# Designing a minibinder for a Streptomyces DUF4145 protein

The target is a DUF4145 domain-containing protein from Streptomyces, possibly just one domain of it.

Target sequence: MLTLLCNWCKHDSVFVRHAAVSTLPSGGGGSTYTYKTITMDQVWPPRTPRELAPEAPSIVREVFAEAALAEAAGAYRLAGIGYRATVEQIVKEKGAAGSNLAQKILALSGMGVPQDIVNAFHEARFVGNDSAHDALAYSAEEIADIAELIHEAVLVLYVQPAQREAMAQQRAARRTAAKQSSR

Its site combines an extended strand, from Tyr33 to Thr39, with a helical surface where hydrophobic Leu69, Leu78 and Ile81 lie among charged residues such as Glu66 and Arg84. The binder has 72 residues, with four strands and a helix.

Starting binder: EELFFSGDSFKIIEFEDADGTIAVIFRRKNGKPTVTIIYEEGADPEIVQDLIRFFEELKEENNFTLYIRKVD

The predicted pose of the binder on its target:
């Protein structure tokens, strides 16, 4: 039997009783595994989590939003992992070639991504991957820096191209309207 | 036993494992309850599989969207 309890209060908490293990006793083992998860306080914020521009693909925005929720809640290790997942999604959406994340990030250079942004994606990769035991890599400042660099990457990869396309469409529409009205 | 939260609140459950991060994020997206299971490679696969099975079964009885995100 699985019971989810939500204790609504200023410090919202969720007890996931029997959630992780109760599916294991196929032989009627008798004992129910109880796993208490001490949730971090939800900051009912005055602060809103970060958001990416709507020009970014919805999957990229969703992964980023999840990482931003973790950042707002002070769960910086989870936030770092989430921002790395955002970078993985961006390189996947751009069709970057490579057998691993590092090669895919390098491929972005051939797509016009500034080197500073490529370097930032490597920083995000390290937070979630290679030197996982460095507690300082999960500081609030490091996480915020990675988030801001991802935001800048989205500006270059998605927002600016969409703005250029919109301008081209407006110019074409004005030319069409001018032809129709001038004669 | 519904996985709902009032307003724009959200909840995060972190599982404290020795070798990996496993977390479940509960939030609303456009008014719809959304659950994300996120874990890094190397996390305890038994816990991850139990979580996935649990929330997949809950979808039969509840109206929420489930995402599963593995992070290399």
């Amino acid at each position: 039997m699985l019971t989810l309890l939500c204790n609504w209060c200023k410090h919202d908490s969720v007890f996931v009783r029997h959630a992780a293990v109760s599916t294991l006793p196929s032989g009627g083992g008798g004992s129910t595994y109880t796993y208490k998860t001490i949730t971090m306080d939800q900051v009912w914020p005055p602060r809103t989590p970060r958001e990416l521009a709507p020009e970014a693909p919805s999957i990229v925005r969703e992964v980023f939003a999840e990482a931003a929720l973790a950042e707002a809640a002070g769960a910086y290790r989870l936030a770092g992992i989430g921002y790395r997942a955002t970078v993985e999604q961006i390189v996947k959406e751009k069709g970057a070639a490579g057998s691993n994340l590092a090669q895919k990030i390098l491929a972005l250079s051939g797509m016009g991504v500034p080197q500073d942004i490529v370097n930032a994606f490597h920083e995000a990769r390290f937070v979630g991957n290679d030197s996982a035991h460095d507690a300082l890599a999960y500081s609030a400042e490091e996480i915020a820096d990675i988030a801001e660099l991802i935001h800048e990457a989205v500006l270059v990869l998605y927002v600016q191209p969409a703005q250029r396309e919109a301008m081209a469409q407006q110019r074409a529409a004005r030319r069409t309207a001018a032809k129709q009205s001038s004669r | 036993e519904e996985l709902f939260f009032s307003g724009d609140s959200f909840k995060i459950i972190e599982f404290e494992d020795a070798d990996g991060t496993i977390a479940v994020i509960f939030r609303r997206k456009n008014g719809k309850p959304t659950v994300t299971i996120i874990y890094e490679e190397g996390a305890d696969p038994e816990i991850v599989q139990d979580l996935i099975r649990f929330f997949e079964e809950l979808k039969e009885e509840n109206n929420f969207t489930l995402y599963i995100r593995k992070v290399d």

All structures and shifts in binding described here are computed, not measured. Each mutant is made from, and compared with, the working design, meaning the best so far. Changes always refer to the binder.

## F54E and D72Q

What follows from F54E in the helix and D72Q at the C-terminus? Predicted affinity increases, and both changes are kept.

Position 54 gives up packing against the target's Leu2 and Leu4. Gln72 removes a negative side chain near the target's Glu88, and its backbone hydrogen bond moves from Arg84 to Glu88. In the shifted pose, binder Glu40 gains a salt bridge to Arg84. Relief of repulsion may help, though neither change is tested alone.

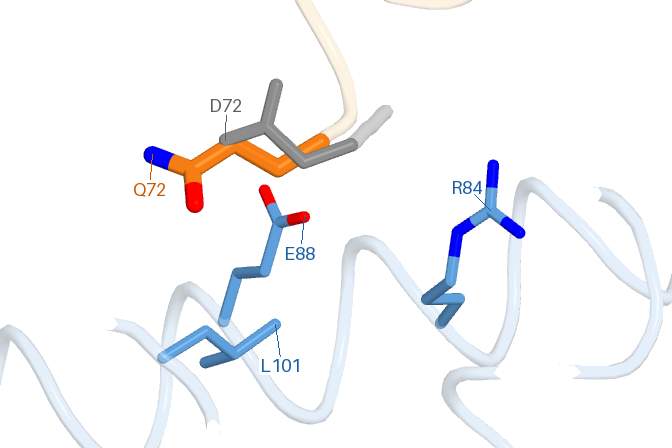
D72Q near target Arg84, Glu88 and Leu101, with the old side chain gray, the new one orange and target residues blue. In every panel, a dashed line is a polar contact in that particular model; only those that persist from model to model count as bonds in the text.

## D8G, S9T and V71T

How does the binder respond to D8G and S9T in a loop, with V71T in strand 4? Predicted affinity falls sharply.

Asp8 only grazes the target's Trp44, but Ser9 rests on its Asp41, and Val71 on its Arg84 and Ala85. A looser loop or a hydroxyl in a nonpolar contact could be costly, but the mutant has no reliable pose to explain the loss.

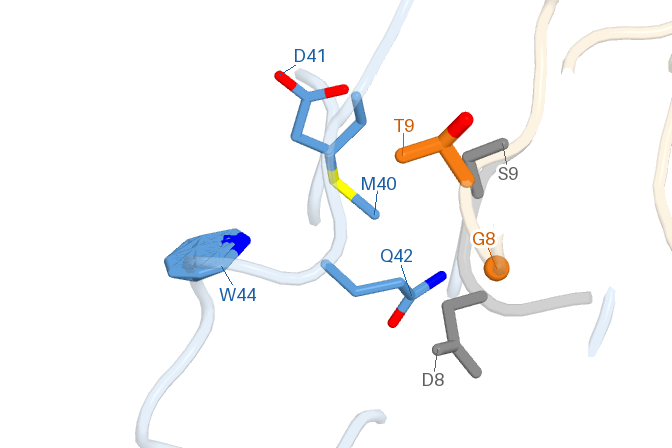
S9T and D8G near target Met40, Asp41, Gln42 and Trp44.

## F15M and E46L

What about F15M in strand 1 and E46L in the helix? The pair is predicted to be tolerated, without gain, so the working design stands.

Phe15 lies against the target's Tyr33 and Tyr35, whereas Met15 merely brushes Thr37. Leu46 loses a faint contact with target Ser31. The contacts do not explain why losing the aromatic packing costs so little.

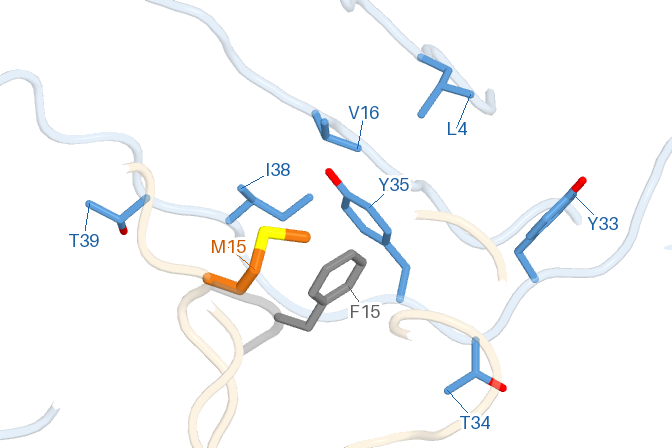
F15M with target Tyr33, Tyr35 and neighboring residues.

## D50V and R69H

Where do D50V in the helix and R69H in strand 4 lead? Predicted affinity is lower, and the mutant is dropped.

Valine cannot make Asp50's hydrogen bond to the target's Tyr33. His69 still touches target Val63 but, shorter and mostly neutral, lacks arginine's salt bridge to Glu66. Either polar loss could outweigh the packing gained elsewhere.

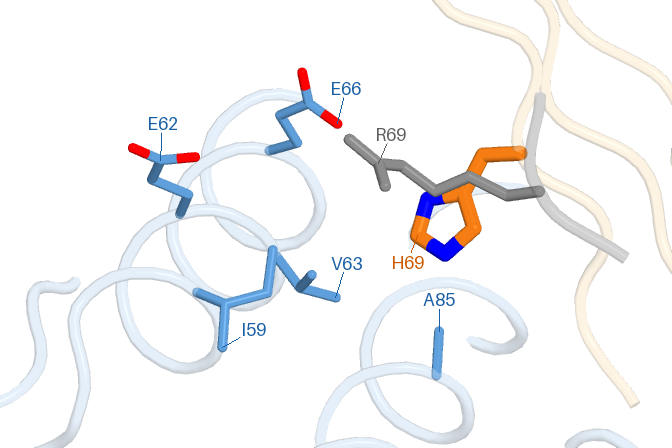
R69H beside target Glu62, Val63 and Glu66.

## F5E and D8V

What happens with F5E and D8V, both in the N-terminal loop? Predicted affinity decreases.

Neither residue at position 5 holds a steady contact here, and position 8 trades a glancing touch on the target's Trp44 for one on Asp41. The pose shifts and binder Glu14 pairs with target Arg77, but these contacts offer no clear cause.

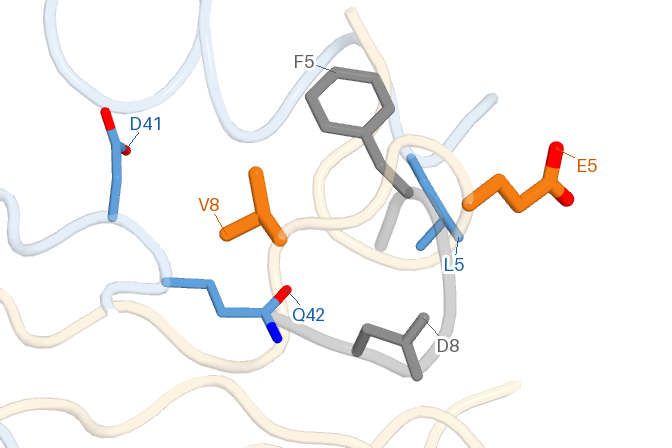
D8V and F5E near target Leu5, Asp41 and Gln42, with the old binder overlaid on the new pose.

## E16Y, E46S and D50T

How does E16Y, just past strand 1, fare with E46S and D50T in the helix? The combination is predicted to be damaging.

Tyr16 keeps the backbone hydrogen bond with the target's Thr34, while its side chain moves from Lys36 to Arg77. Ser46 and Thr50 make no lasting contact. Asp50's bond to target Tyr33 is lost again, a possible cause shared with the D50V mutant.

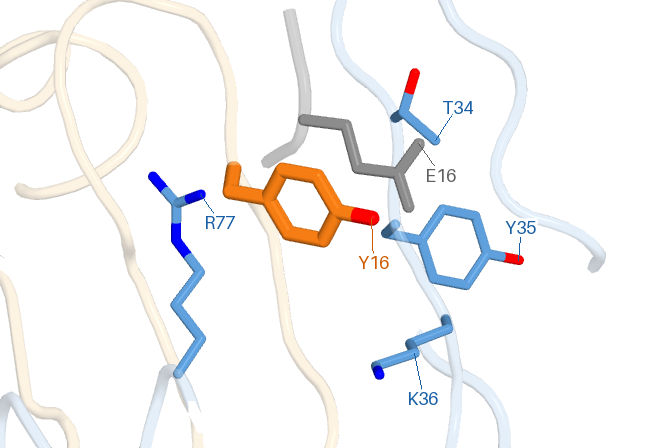
E16Y with target Thr34, Tyr35, Lys36 and Arg77.

## K11M and I21's position: T21I

What comes of K11M in strand 1 and T21I in the loop that follows? Predicted affinity is higher, and this becomes the working design.

Lys11 contacts the target's Trp8 and Thr37; the uncharged Met11 lies across Thr37 and Thr39. Ile21 surrenders threonine's hydrogen bond to target Arg77 and packs against that residue instead, keeping Ile81. An arginine's long stem can support nonpolar packing, which may suit isoleucine here.

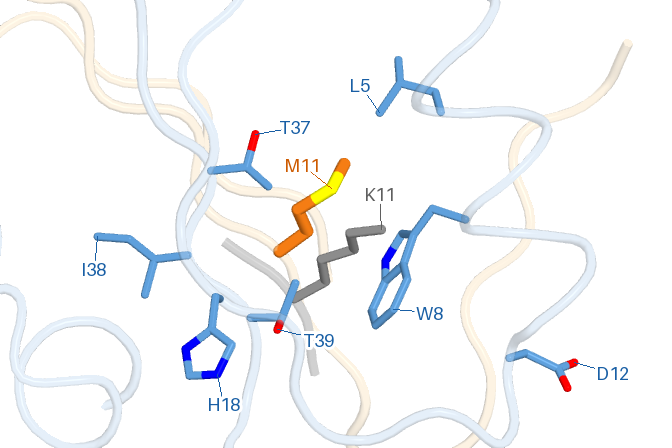
K11M among target Trp8, Thr37, Ile38 and Thr39.

## F15L and D19W

What if F15L in strand 1 accompanies D19W in the nearby loop? A large drop in affinity is predicted.

Leu15 retains the target's Tyr35 but loses Tyr33, and Trp19, like the aspartate, finds no steady partner. Binder Glu16 loses its backbone bond to target Thr34, and Glu14 its salt bridge to Lys36. Since the Met15 mutant is tolerated, disturbed strand pairing seems a likelier reason than the missing ring alone.

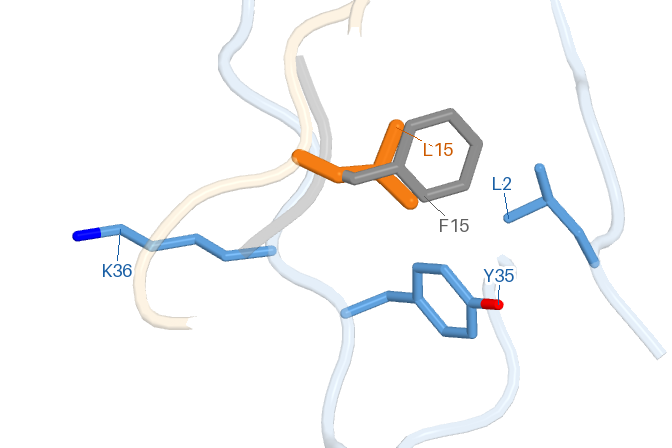
F15L near target Leu2, Tyr35 and Lys36, with the old binder overlaid on the new pose.

## S9T and I21T

How do two loop changes, S9T and I21T, turn out? Predicted affinity is much lower.

Thr21 restores the hydrogen bond to the target's Arg77 at the expense of packing there. Position 9 shifts a faint contact from target Met40 to Trp8. The result fits a preference for Ile21, but both mutants carrying S9T fare very poorly, so the blame cannot be divided.

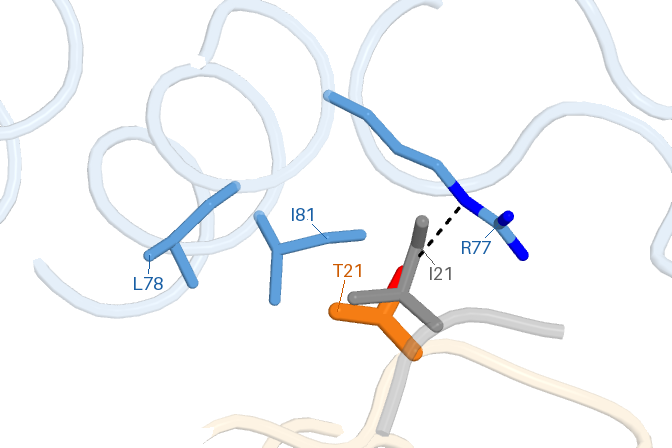
I21T beside target Arg77, Leu78 and Ile81.

## F10P, F26I and Y67R

What is the effect of F10P just before strand 1, F26I in strand 2 and Y67R in strand 4? They are predicted to be advantageous together and are carried forward.

Pro10 loses the target's Ala73, keeps Met40 and Leu69, and gains a backbone hydrogen bond with Met40. Binder Ser9 now bonds to the backbone of target Asp41, suggesting that proline's rigidity helps align the loop. Ile26 lets go of target Leu5, while Arg67 turns a marginal contact with Glu62 into a salt bridge.

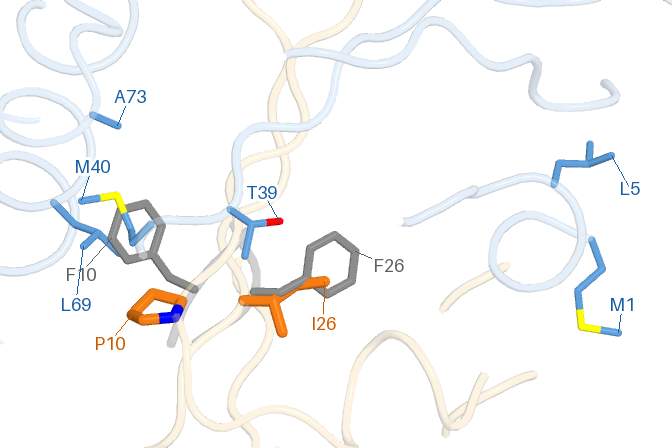
F10P and F26I with target Leu5, Met40, Leu69 and Ala73.

## L3F, P10M and E54M

What do the loop changes L3F and P10M do alongside E54M in the helix? Predicted affinity decreases steeply.

Met10 preserves proline's contacts, yet binder Ser9 loses its hold on the target's Asp41, consistent with proline organizing its neighbor. Met54 also loses the glutamate's packing on target Leu24, and Phe3 a light touch on Cys6, so several causes are possible.

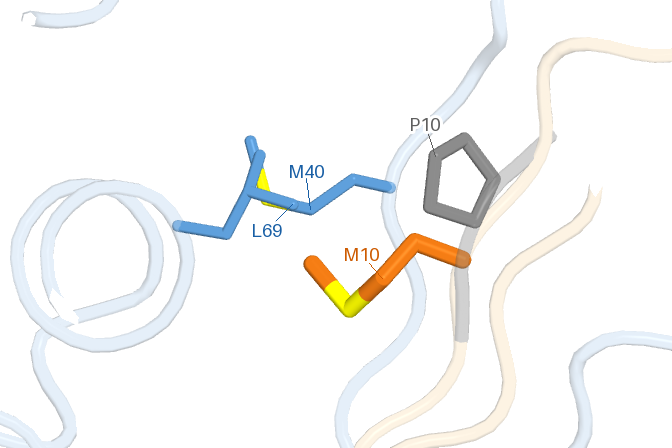
P10M beside target Met40 and Leu69.

## E16K, I38L and L58H

What results from E16K after strand 1, I38L in strand 3 and L58H in the helix? The set is predicted to be severely damaging.

The binder takes a different pose, with residue 16 bonding to the backbone of the target's Thr39 instead of Thr34. Lysine may be repelled by target Lys36, against which Glu16 rests, and now lies by Asp41. Leu38 keeps target Ile81 but loses Leu78; position 58 has no steady contact either way.

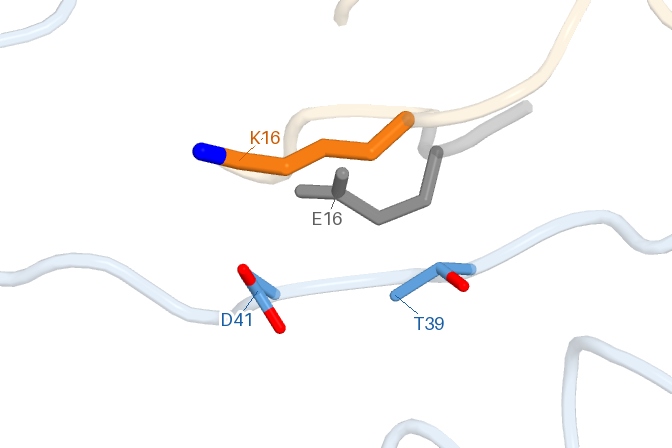
E16K near target Thr39 and Asp41, with the old binder overlaid on the new pose.

## A23G and R67I

How do A23G in strand 2 and R67I in strand 4 compare with the working design? Predicted affinity rises, and both are adopted.

Gly23 hardly reaches the target's Leu78, where alanine packs, and Ile67 forfeits the Glu62 salt bridge, evidently a dispensable one. Meanwhile binder Ile12 gains target Ala73, and binder Glu14 gains Ala75 and Leu78. Removing a methyl group may let strand 1 settle closer, although other packing is lost and neither change is isolated.

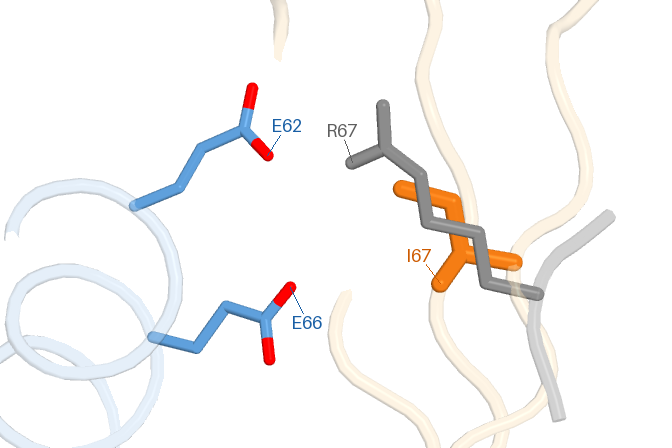
R67I near target Glu62 and Glu66.

## E1R and I26M

What about E1R at the N-terminus with I26M in strand 2? Predicted affinity is essentially unchanged, and neither is kept.

Residue 1 has no steady contact with either charge. Position 26 exchanges the target's Trp8 for Leu5, plausibly an even trade between hydrophobic partners.

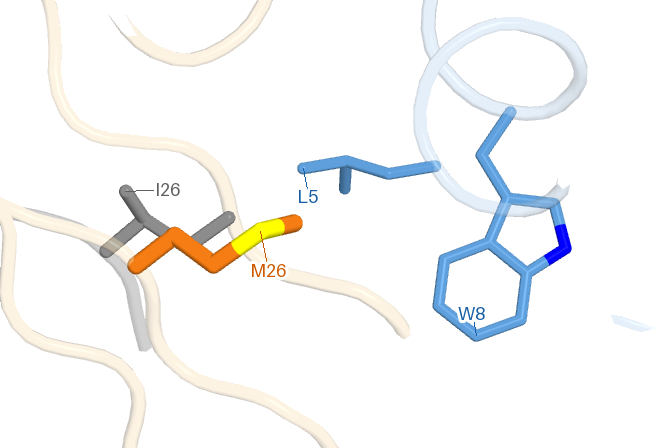
I26M beside target Leu5 and Trp8.

## I12Q, I26Y and D50V

What happens when I12Q and I26Y in strands 1 and 2 join D50V in the helix? Predicted affinity drops greatly.

Gln12 keeps the backbone bond with the target's Ile38 but leaves the nonpolar patch of Leu69, Ala70 and Ala73, reaching toward Arg77 and Leu78. That patch probably suits an amide poorly. However, Tyr26 also loses target Trp8, Val50 loses Leu24, and binder Ser9's hydrogen bonds disappear.

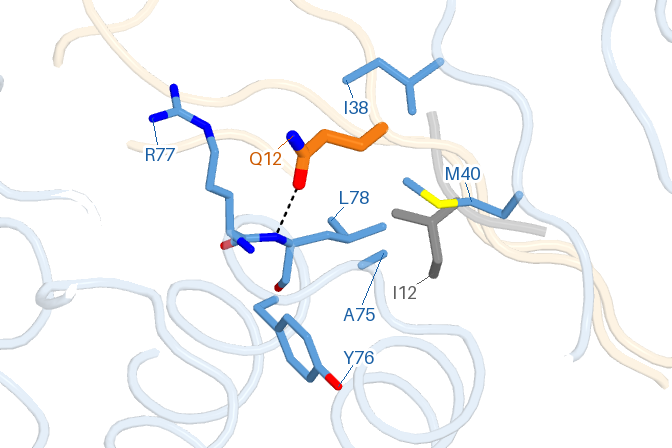
I12Q near target Ile38, Arg77 and Leu78, with the old binder overlaid on the new pose.

## I12V and F55S

How does I12V in strand 1 fare with F55S in the helix? Both are predicted to be tolerated, leaving the working design in place.

Val12 loses the target's Leu69 but keeps Ala70, Ala73 and the Ile38 backbone bond, so a smaller branched hydrophobe appears sufficient. Neither residue at position 55 steadily touches the target.

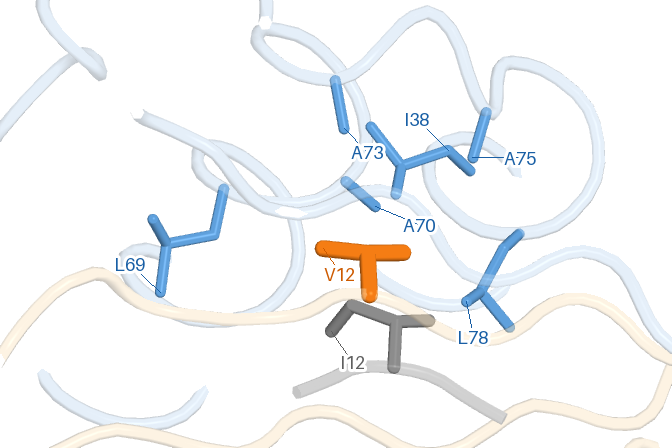
I12V with target Ile38, Leu69, Ala70 and Ala73.

## F4I and I25R

Where do F4I in the N-terminal loop and I25R in strand 2 take the binder? Predicted affinity is far lower.

Phe4 rests against the target's Leu4, and Ile25 against its Glu66. Arginine might seem a natural partner for that glutamate, but binder Arg27 and Arg69 already engage it, so crowding of charges is possible. With no trustworthy pose for the mutant, this remains conjecture.

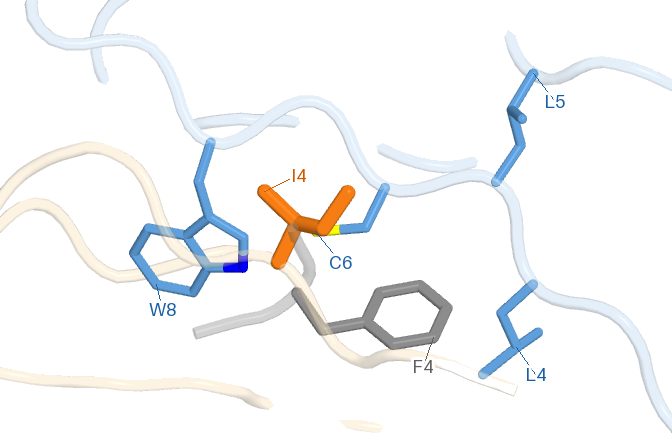
F4I near target Leu4, Leu5, Cys6 and Trp8, with the mutant overlaid on the earlier design's pose.

## The resulting design

The best design carries F10P, K11M, T21I, A23G, F26I, F54E, Y67I and D72Q. Its predicted affinity is far higher than the starting binder's, and its interface is modelled with confidence.

Final binder: EELFFSGDSPMIIEFEDADGIIGVIIRRKNGKPTVTIIYEEGADPEIVQDLIREFEELKEENNFTLIIRKVQ

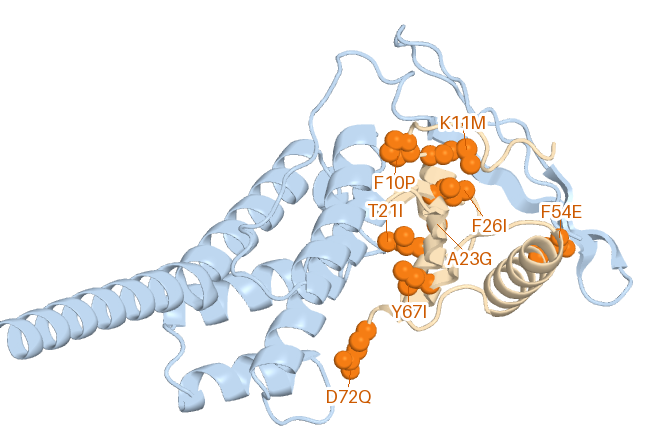
The whole final complex, with the target pale blue, the binder pale orange and side chains that differ from the start as orange spheres.

## What this target wants

The predictions favor a strand-to-strand interface, with the backbones of binder residues 10, 12, 14 and 16 bonded to the target's Met40, Ile38, Lys36 and Thr34. Ser9 and Pro10 suit the start of that pairing, Met11 lies along it, and Glu16 fits beside target Lys36.

Against the target's helices, they favor aliphatic side chains: isoleucine or valine at 12 over Ala70 and Ala73, and Ile21, Ile38 and Val71 around Ile81, with little bulk at 23. Charged partners complete the modelled interface. Binder Arg27 and Arg69 pair with target Glu66, Lys29 with Glu62, and Glu40 with Arg84, while neutral Gln72 sits by Glu88.

The predictions argue against threonine at 9, a polar residue at 12, positive charge at 16 or 25, and replacing Pro10, Asp50 or Arg69. Because every mutant combines changes, each of these warnings is an inference.